The target is maleylacetoacetate isomerase from Clupeocephala.

Target sequence: MHLSLVGLTKPVLHGYFRSSCSWRVRIAFALKGIEYDQVPVNLIKDGGQQLTEEYKKLNPMQQVPAVEVDGIRLSQSLAVIQYIDETRPGPRLLPADPVKRAQVRMISDLIASGIQPLQNLYVLQKMGAEKVQWAQHFIVRGFEDFHGGRLSGSTSLQRREVQGGR

Starting minibinder: MREAFIEALKEMDEELFARLVPVLMQELNIDFKEFKKEVADDEDVSDEFVEEVEEEHNEFMDELNRLYRERMRRQ

The two are predicted to dock like this:
């Protein structure tokens, strides 16, 4: 859909509050003062709402976040954040100074690593085997670029994301 | 993990720090409220578990707030 090839539209974020990569996008939107609509994609209920054929049409990787903005569909939280930073007004999230920019990227990687208490894998495991299995699977796959298919069994939730949301 | 994050915040440019930390705290509170709503009717989630998550959340918020006040006041 094109409201205008060069027009800026209100983003629609398909995400989940337990997703560190979705969280990183929300932080970036807030820092830029951008209003957006959220569409929750519950990664635990109904066998994982990201695994539906409907969601696959939006994001073939079947992961969150996915953003509809400016007539395009973007996935990969770092790509979304960089696009927003480049196209929206306000102070840049990635500063020109290389030292400051490296510091921002380091912070972004740490945010994506799941530092929020409710994202703690061990605590989620206490909720029950079925819910823990889904939560572990999703948390492991929350790094959009590093895990391959959605059935990968890796437990390396703290793998670095490439770049960050500011 | 959280210790590394706090150390990274301490070294961050002050202007970027001042922009980031309030947003971080706001988004953390939003997510914690959503967590409590999601687990409120879930019989598999004990009150003790929710209290543990809340305690960790509050400790993180307190640390962020303390760091923010210290760093912004010393300018």
């Amino acid at each position: 859909m094109h409201l205008s090839l060069v027009g800026l539209t209100k983003p629609v974020l398909h995400g989940y509050f337990r997703s560190s990569c979705s969280w990183r996008v929300r932080i970036a939107f807030a820092l830029k003062g951008i209003e957006y609509d959220q569409v929750p994609v519950n990664l635990i209920k109904d066998g994982g709402q990201q695994l539906t054929e409907e969601y696959k049409k939006l994001n073939p990787m079947q992961q969150v976040p996915a953003v509809e903005v400016d007539g395009i569909r973007l996935s990969q939280s770092l790509a979304v954040i960089q696009y927003i930073d480049e196209t929206r007004p306000g102070p840049r999230l990635l500063p020109a100074d290389p030292v400051k920019r490296a510091q921002v990227r380091m912070i972004s990687d740490l945010i994506a690593s799941g530092i929020q208490p409710l994202q703690n894998l061990y605590v989620l495991q206490k909720m029950g085997a079925e819910k823990v299995q889904w939560a572990q699977h999703f948390i492991v796959r929350g790094f959009e670029d590093f895990h391959g298919g959605r059935l990968s069994g890796s437990t390396s939730l703290q793998r670095r994301e490439v770049q960050g949301g500011r | 993990m959280r210790e590394a994050f706090i150390e990274a915040l301490k070294e961050m440019d002050e202007e970027l720090f001042a922009r980031l930390v309030p947003v971080l705290m706001q988004e953390l509170n939003i997510d914690f409220k959503e967590f409590k709503k999601e687990v409120a009717d879930d019989e598999d989630v004990s009150d003790e578990f929710v209290e543990e998550v809340e305690e960790e959340h509050n400790e993180f918020m307190d640390e962020l707030n303390r760091l923010y006040r210290e760093r912004m006041r010393r300018q």

Every structure and binding outcome here comes from computation, with no measurement behind it.

What happens when the starting binder, the running best for now, takes R2Q, V23A and F49L?

Result: Predicted affinity falls. Q2 gains a hydrogen bond to the backbone of target I115, and L49 reaches target Y122 and Q125. But V23 lay against target I27, A30 and L31, and alanine only grazes the latter two. That lost hydrophobic packing may outweigh the gains.

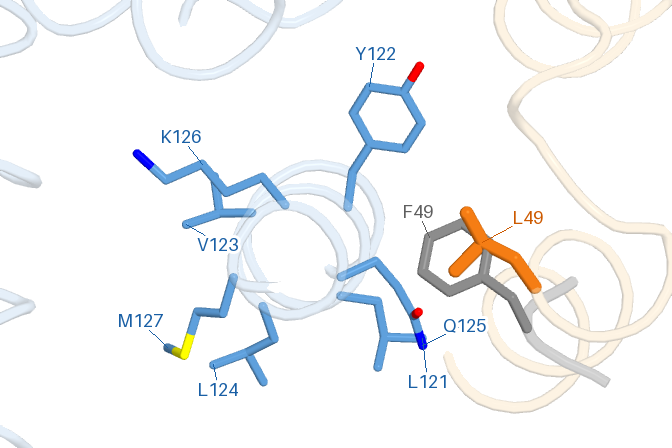
F49L near target Y122 and Q125, with the old side chain gray, the new one orange and target residues blue. Here and below, any dashes link polar atoms that lie close in one sampled model; a bond that most other predictions lack is treated as absent in the text.

How does the starting binder fare with L9M and E27Y?

Result: The predicted effect is strongly negative, and no reliable pose emerges. L9 rested on target I107, while E27 lay against target I27 and formed a salt bridge with target R26. Tyrosine is bulky and uncharged, a plausible cause, though L9M may contribute.

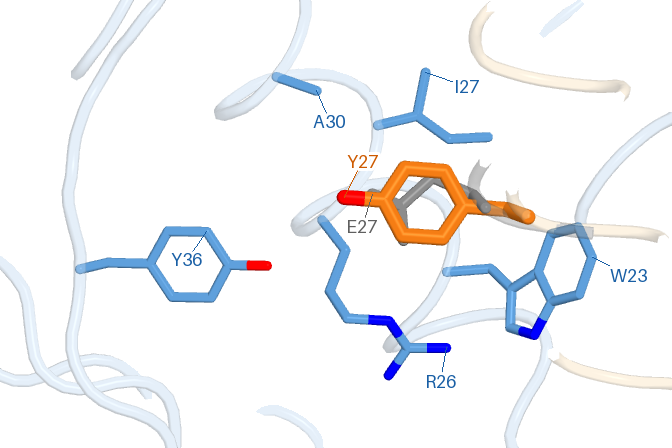
E27Y beside target W23, R26 and I27.

What about L16V, E27R and F32R?

Result: These are expected to hurt badly, leaving the binder's placement uncertain. L16 and F32 made only marginal contacts. E27R would put a positive charge beside the target's R26, possibly turning attraction into repulsion.

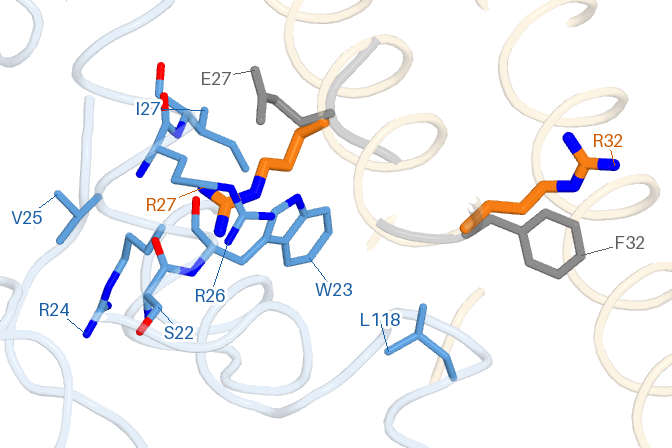
E27R and F32R, overlaid on the earlier pose, with target R26, I27 and L118.

What follows from E34I with E38R?

Result: Predicted affinity falls steeply, with no dependable model of the complex. Both glutamates lay against the target's F17, and E38 also hydrogen-bonded to its Y16 and N42 and paired with its R18. A positively charged arginine probably fits that polar site poorly.

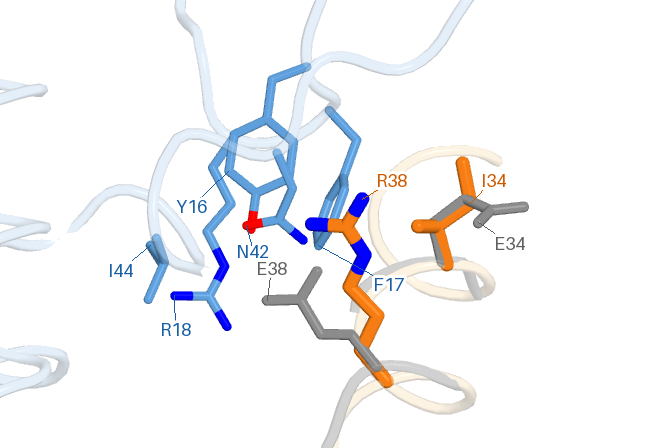
E38R and E34I, overlaid on the earlier pose, with target Y16, F17, R18 and N42.

What do two methionines, D31M and F49M, do?

Result: Predicted affinity is about level, so the running best stays. D31 formed a salt bridge with target R26 and a hydrogen bond to target Q116. Methionine trades these for packing against target F17, W23 and Q116, while M49 reaches target L121. The aspartate's charge appears dispensable.

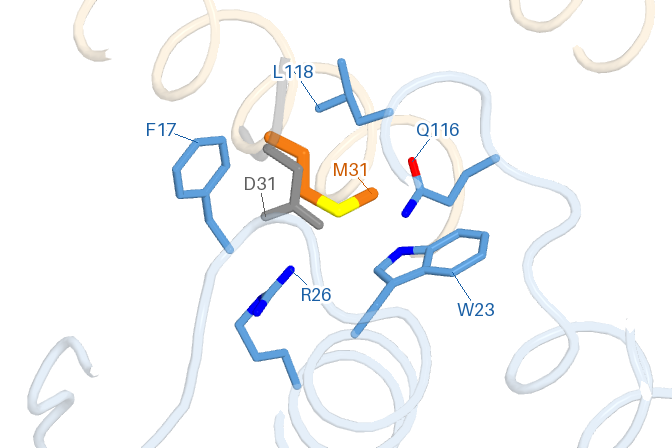
D31M among target F17, W23, R26 and Q116.

How do L24W and V45M turn out?

Result: The predicted effect is strongly negative, and the pose cannot be trusted. V45 had no stable contact, but L24 sat against the target's W23 and I27. Tryptophan may simply be too large for that space.

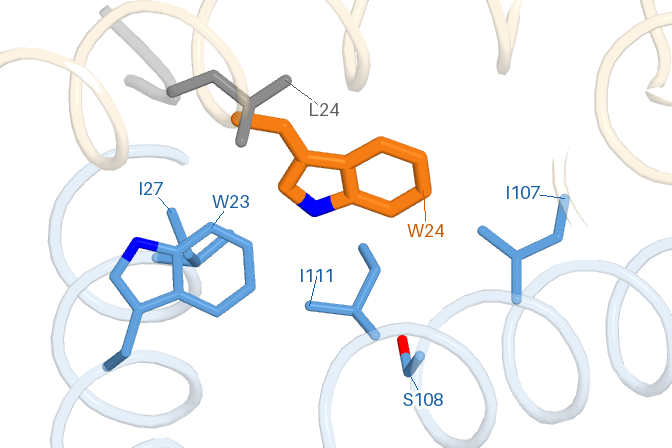
L24W beside target W23 and I27.

What comes of D13A with R19Q?

Result: The pair is expected to hurt. Q19 still touches target P91, as arginine did, but A13 gives up the salt bridge with target K100. Farther away, the binder's F35 leaves target F17 and L118. Either loss could matter, despite new contacts elsewhere.

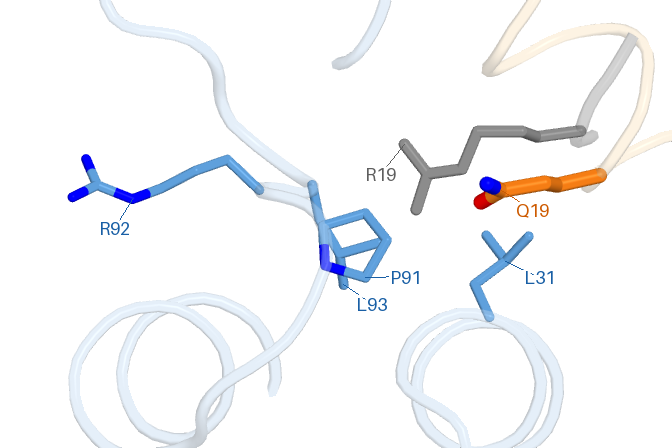
R19Q near target L31 and P91.

Where do M12F and L28G lead?

Result: Predicted affinity falls, and the binding geometry is uncertain. M12 lay on target V104 and I107, and L28 on target W23 and Q116. Glycine removes a packing side chain and tends to destabilize helices, while phenylalanine adds rigid bulk. Either could be responsible.

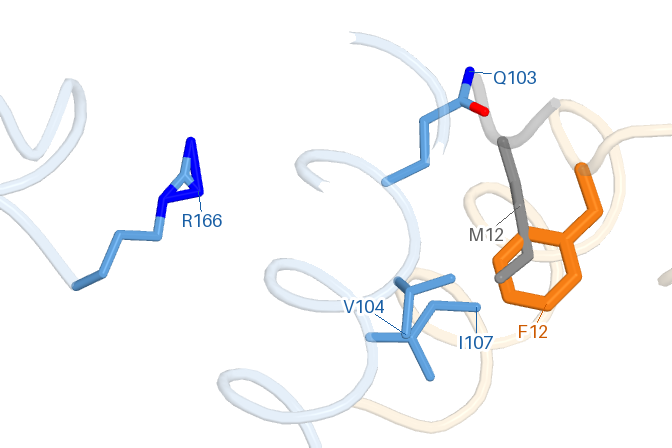
M12F near target V104 and I107.

What if R2Q is paired with H57N?

Result: The predicted effect is positive, and this mutant becomes the running best. R2 only brushed the target, whereas Q2 hydrogen-bonds to the backbone of its I115. N57, like histidine, just grazes target P117. The new bond is the likelier benefit, which suggests that V23A or F49L lay behind the first mutant's decline.

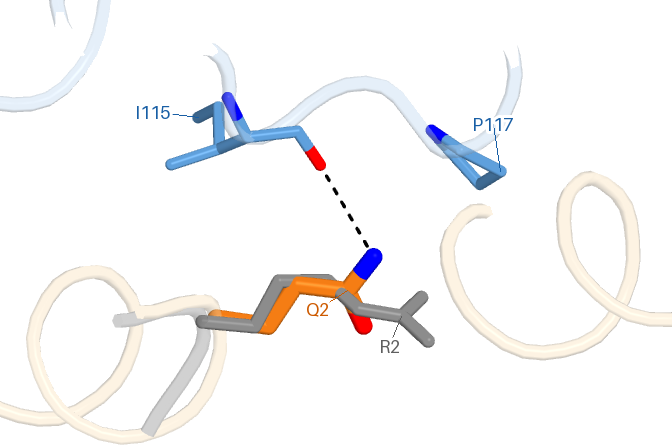
R2Q beside target I115 and P117.

On that background, what do M12F and D31E do?

Result: They are expected to hurt. F12 adds target V104 to the existing contact with I107, and E31 keeps the aspartate's polar partners while reaching target W23. However, the binder's L28 loses target Q116, and its E38 loses the hydrogen bond to target Y16. The larger side chains may disturb the fit.

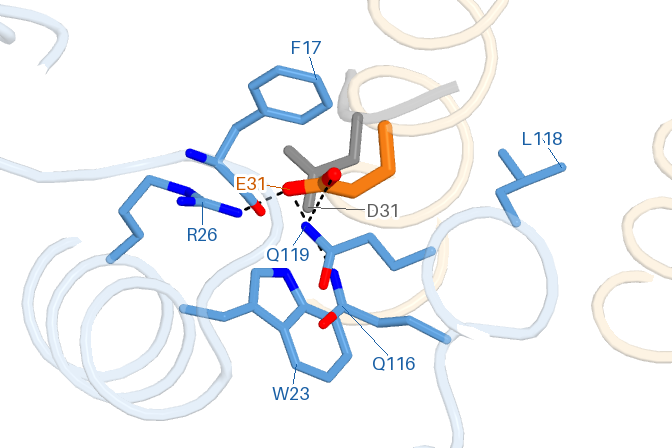
D31E among target W23, R26 and Q116.

And M12A with D31L, at the same positions?

Result: Predicted affinity rises, giving a new running best. A12 keeps only a light touch on target I107. L31 gives up the aspartate's polar bonds and nestles among target F17, W23, Q116 and L118, a largely hydrophobic pocket that plausibly suits leucine. The binder's R19 also gains hydrogen bonds to the target backbone at P91 and R92, so the credit cannot be assigned to one mutation.

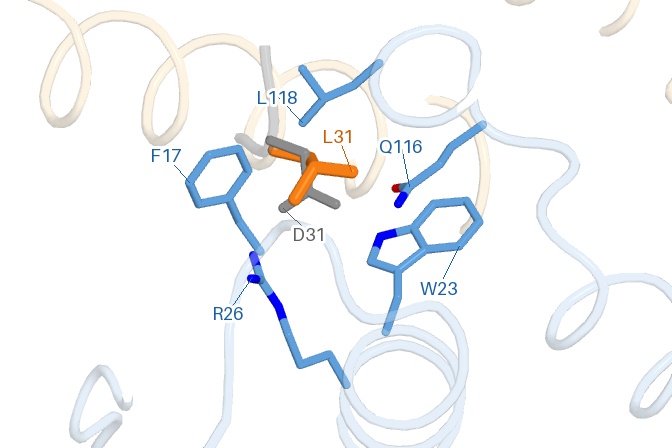
D31L among target F17, W23, Q116 and L118.

What is the effect of adding E27I, L28R and F35G?

Result: Predicted affinity falls sharply, and no convincing pose remains. E27 and L28 both lay against target W23, and F35 covered target F17 and L118. Placing a charge against this nonpolar surface while removing an aromatic ring probably undermines the middle of the interface.

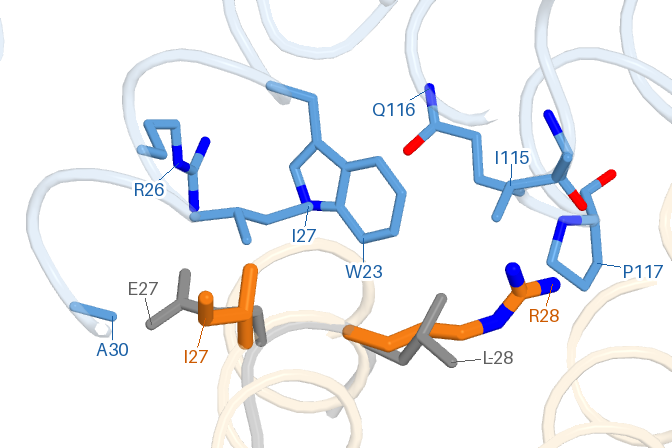
E27I and L28R, overlaid on the earlier pose, with target W23, I27 and Q116.

How does the running best respond to A12L, E38D and F60K?

Result: The predicted effect is negative. L12 settles against target Q103 and I107. The shorter D38 forms salt bridges with target R18 and K45 but loses the hydrogen bonds to Y16 and N42. K60 bonds to the backbone of target I115 but gives up phenylalanine's packing on P117, and the binder's Q2 and R19 lose their earlier backbone partners. The new polar contacts apparently do not make up for the old ones.

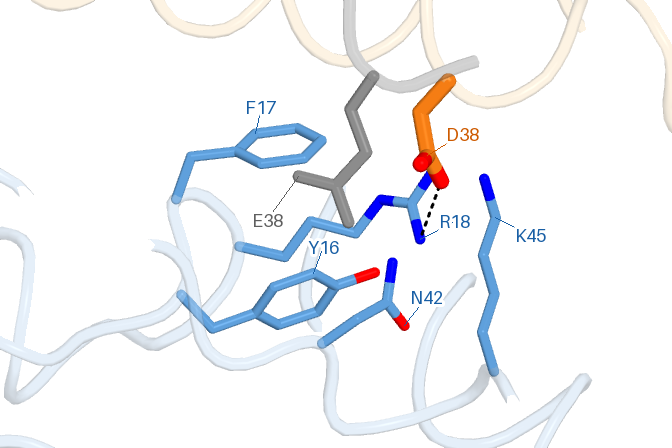
D38 of the E38D mutation among target Y16, R18, N42 and K45.

What do two phenylalanines, L16F and V45F, bring?

Result: They are expected to help, and both are carried forward. L16 touched target V104, and the larger F16 spans both V104 and I107, perhaps covering this hydrophobic patch more fully. Position 45 has no stable contact before or after, so any part it plays is unexplained.

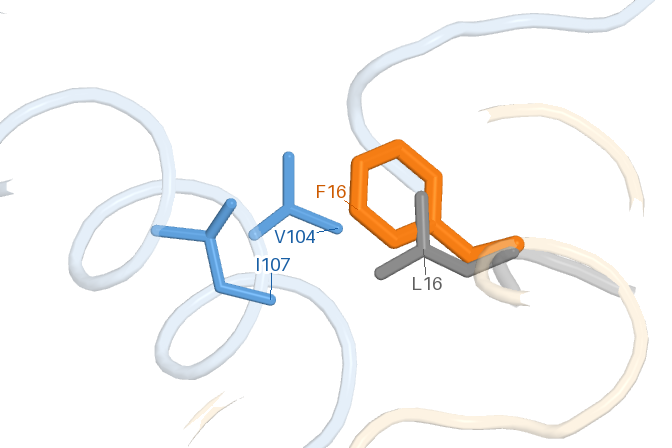
L16F beside target V104 and I107.

What happens with A12L and F49E?

Result: The predicted effect is neutral, and neither is kept. L12 presses on target Q103 and I107, which alanine only grazed, but the binder's F16 loses I107, as though the two compete for it. E49 merely brushes target L121 and Q125, where phenylalanine had no stable contact.

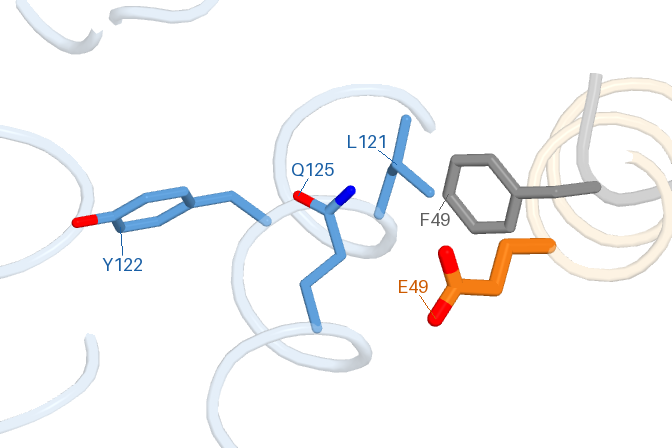
F49E near target L121 and Q125.

How about V23L with F49W?

Result: These are expected to hurt greatly, and the binder shifts on the target. L23 adds target A30 to valine's contact with L31, and W49 reaches target L121. Meanwhile the binder's E34 loses a salt bridge with target R26, and its R19 loses the bond to target R92. The extra bulk may push the binder out of position.

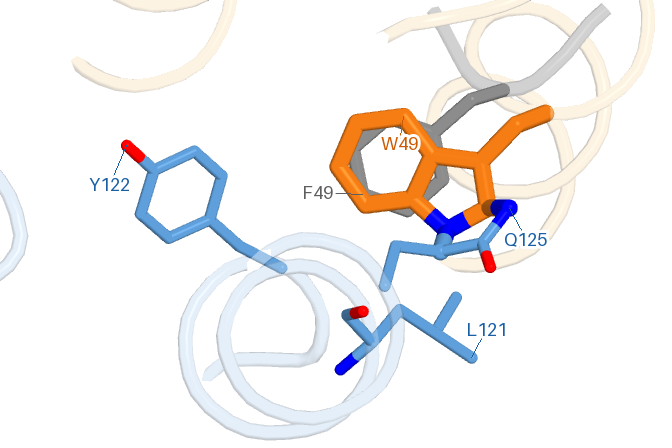
F49W near target L121, Y122 and Q125.

What do A12V, K33E and D44A do together?

Result: Predicted affinity rises, and this mutant becomes the running best. V12 rests on target I107, which alanine only brushed, and the binder's A8 gains target M106. Valine may fill the gap without crowding. Positions 33 and 44 have no stable contacts before or after, though indirect effects remain possible.

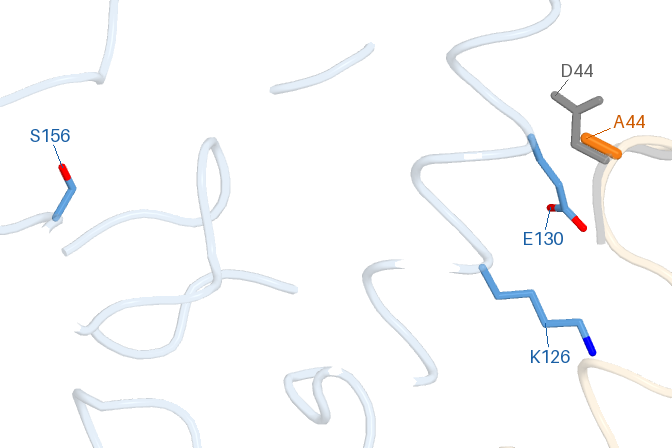
D44A with target K126, E130 and S156.

That mutant is the best overall, carrying R2Q, M12V, L16F, D31L, K33E, D44A, V45F and H57N relative to the start. Its predicted affinity is far higher, and its interface is modelled with confidence.

Final sequence: MQEAFIEALKEVDEEFFARLVPVLMQELNILFEEFKKEVADDEAFSDEFVEEVEEENNEFMDELNRLYRERMRRQ

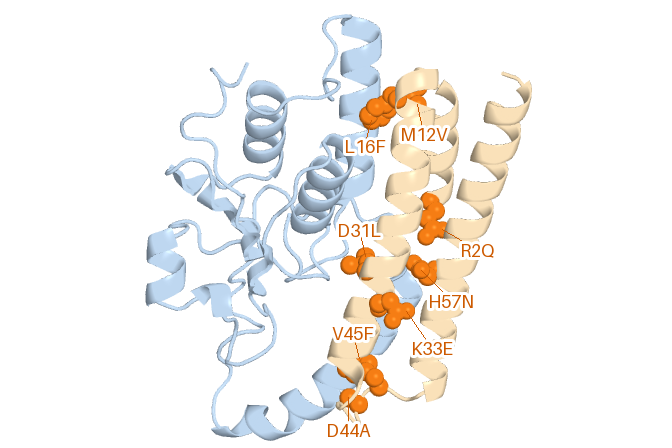
The final complex, with the target pale blue, the binder pale orange and the changed side chains as orange spheres.

So what does this target want from a binder? The predictions favor hydrophobic side chains of well-matched size, though the mutations always came in groups, so each preference is an inference. The binder's F5, L9, V12 and F16 cover the patch around target V104 and I107, with a small side chain favored at 12. V23 and L24 meet target L31 and I27, while L28, leucine at 31 and F35 cover the surface formed by target F17, W23, Q116 and L118. In the final model, F60 rests on target I115, and F45 and F49 reach target M127.

Around this packing, the predictions favor specific polar partners: glutamine at 2 for the backbone of target I115, aspartate at 13 for K100, and glutamates at 34 for R26 and at 38 for Y16 and N42. Glutamate is also worth keeping at 27, beside target W23 and I27. They disfavor arginine at 27, 28 or 38, glycine at 28 or 35, large aromatic rings at 12 or 24, and either shrinking or enlarging V23.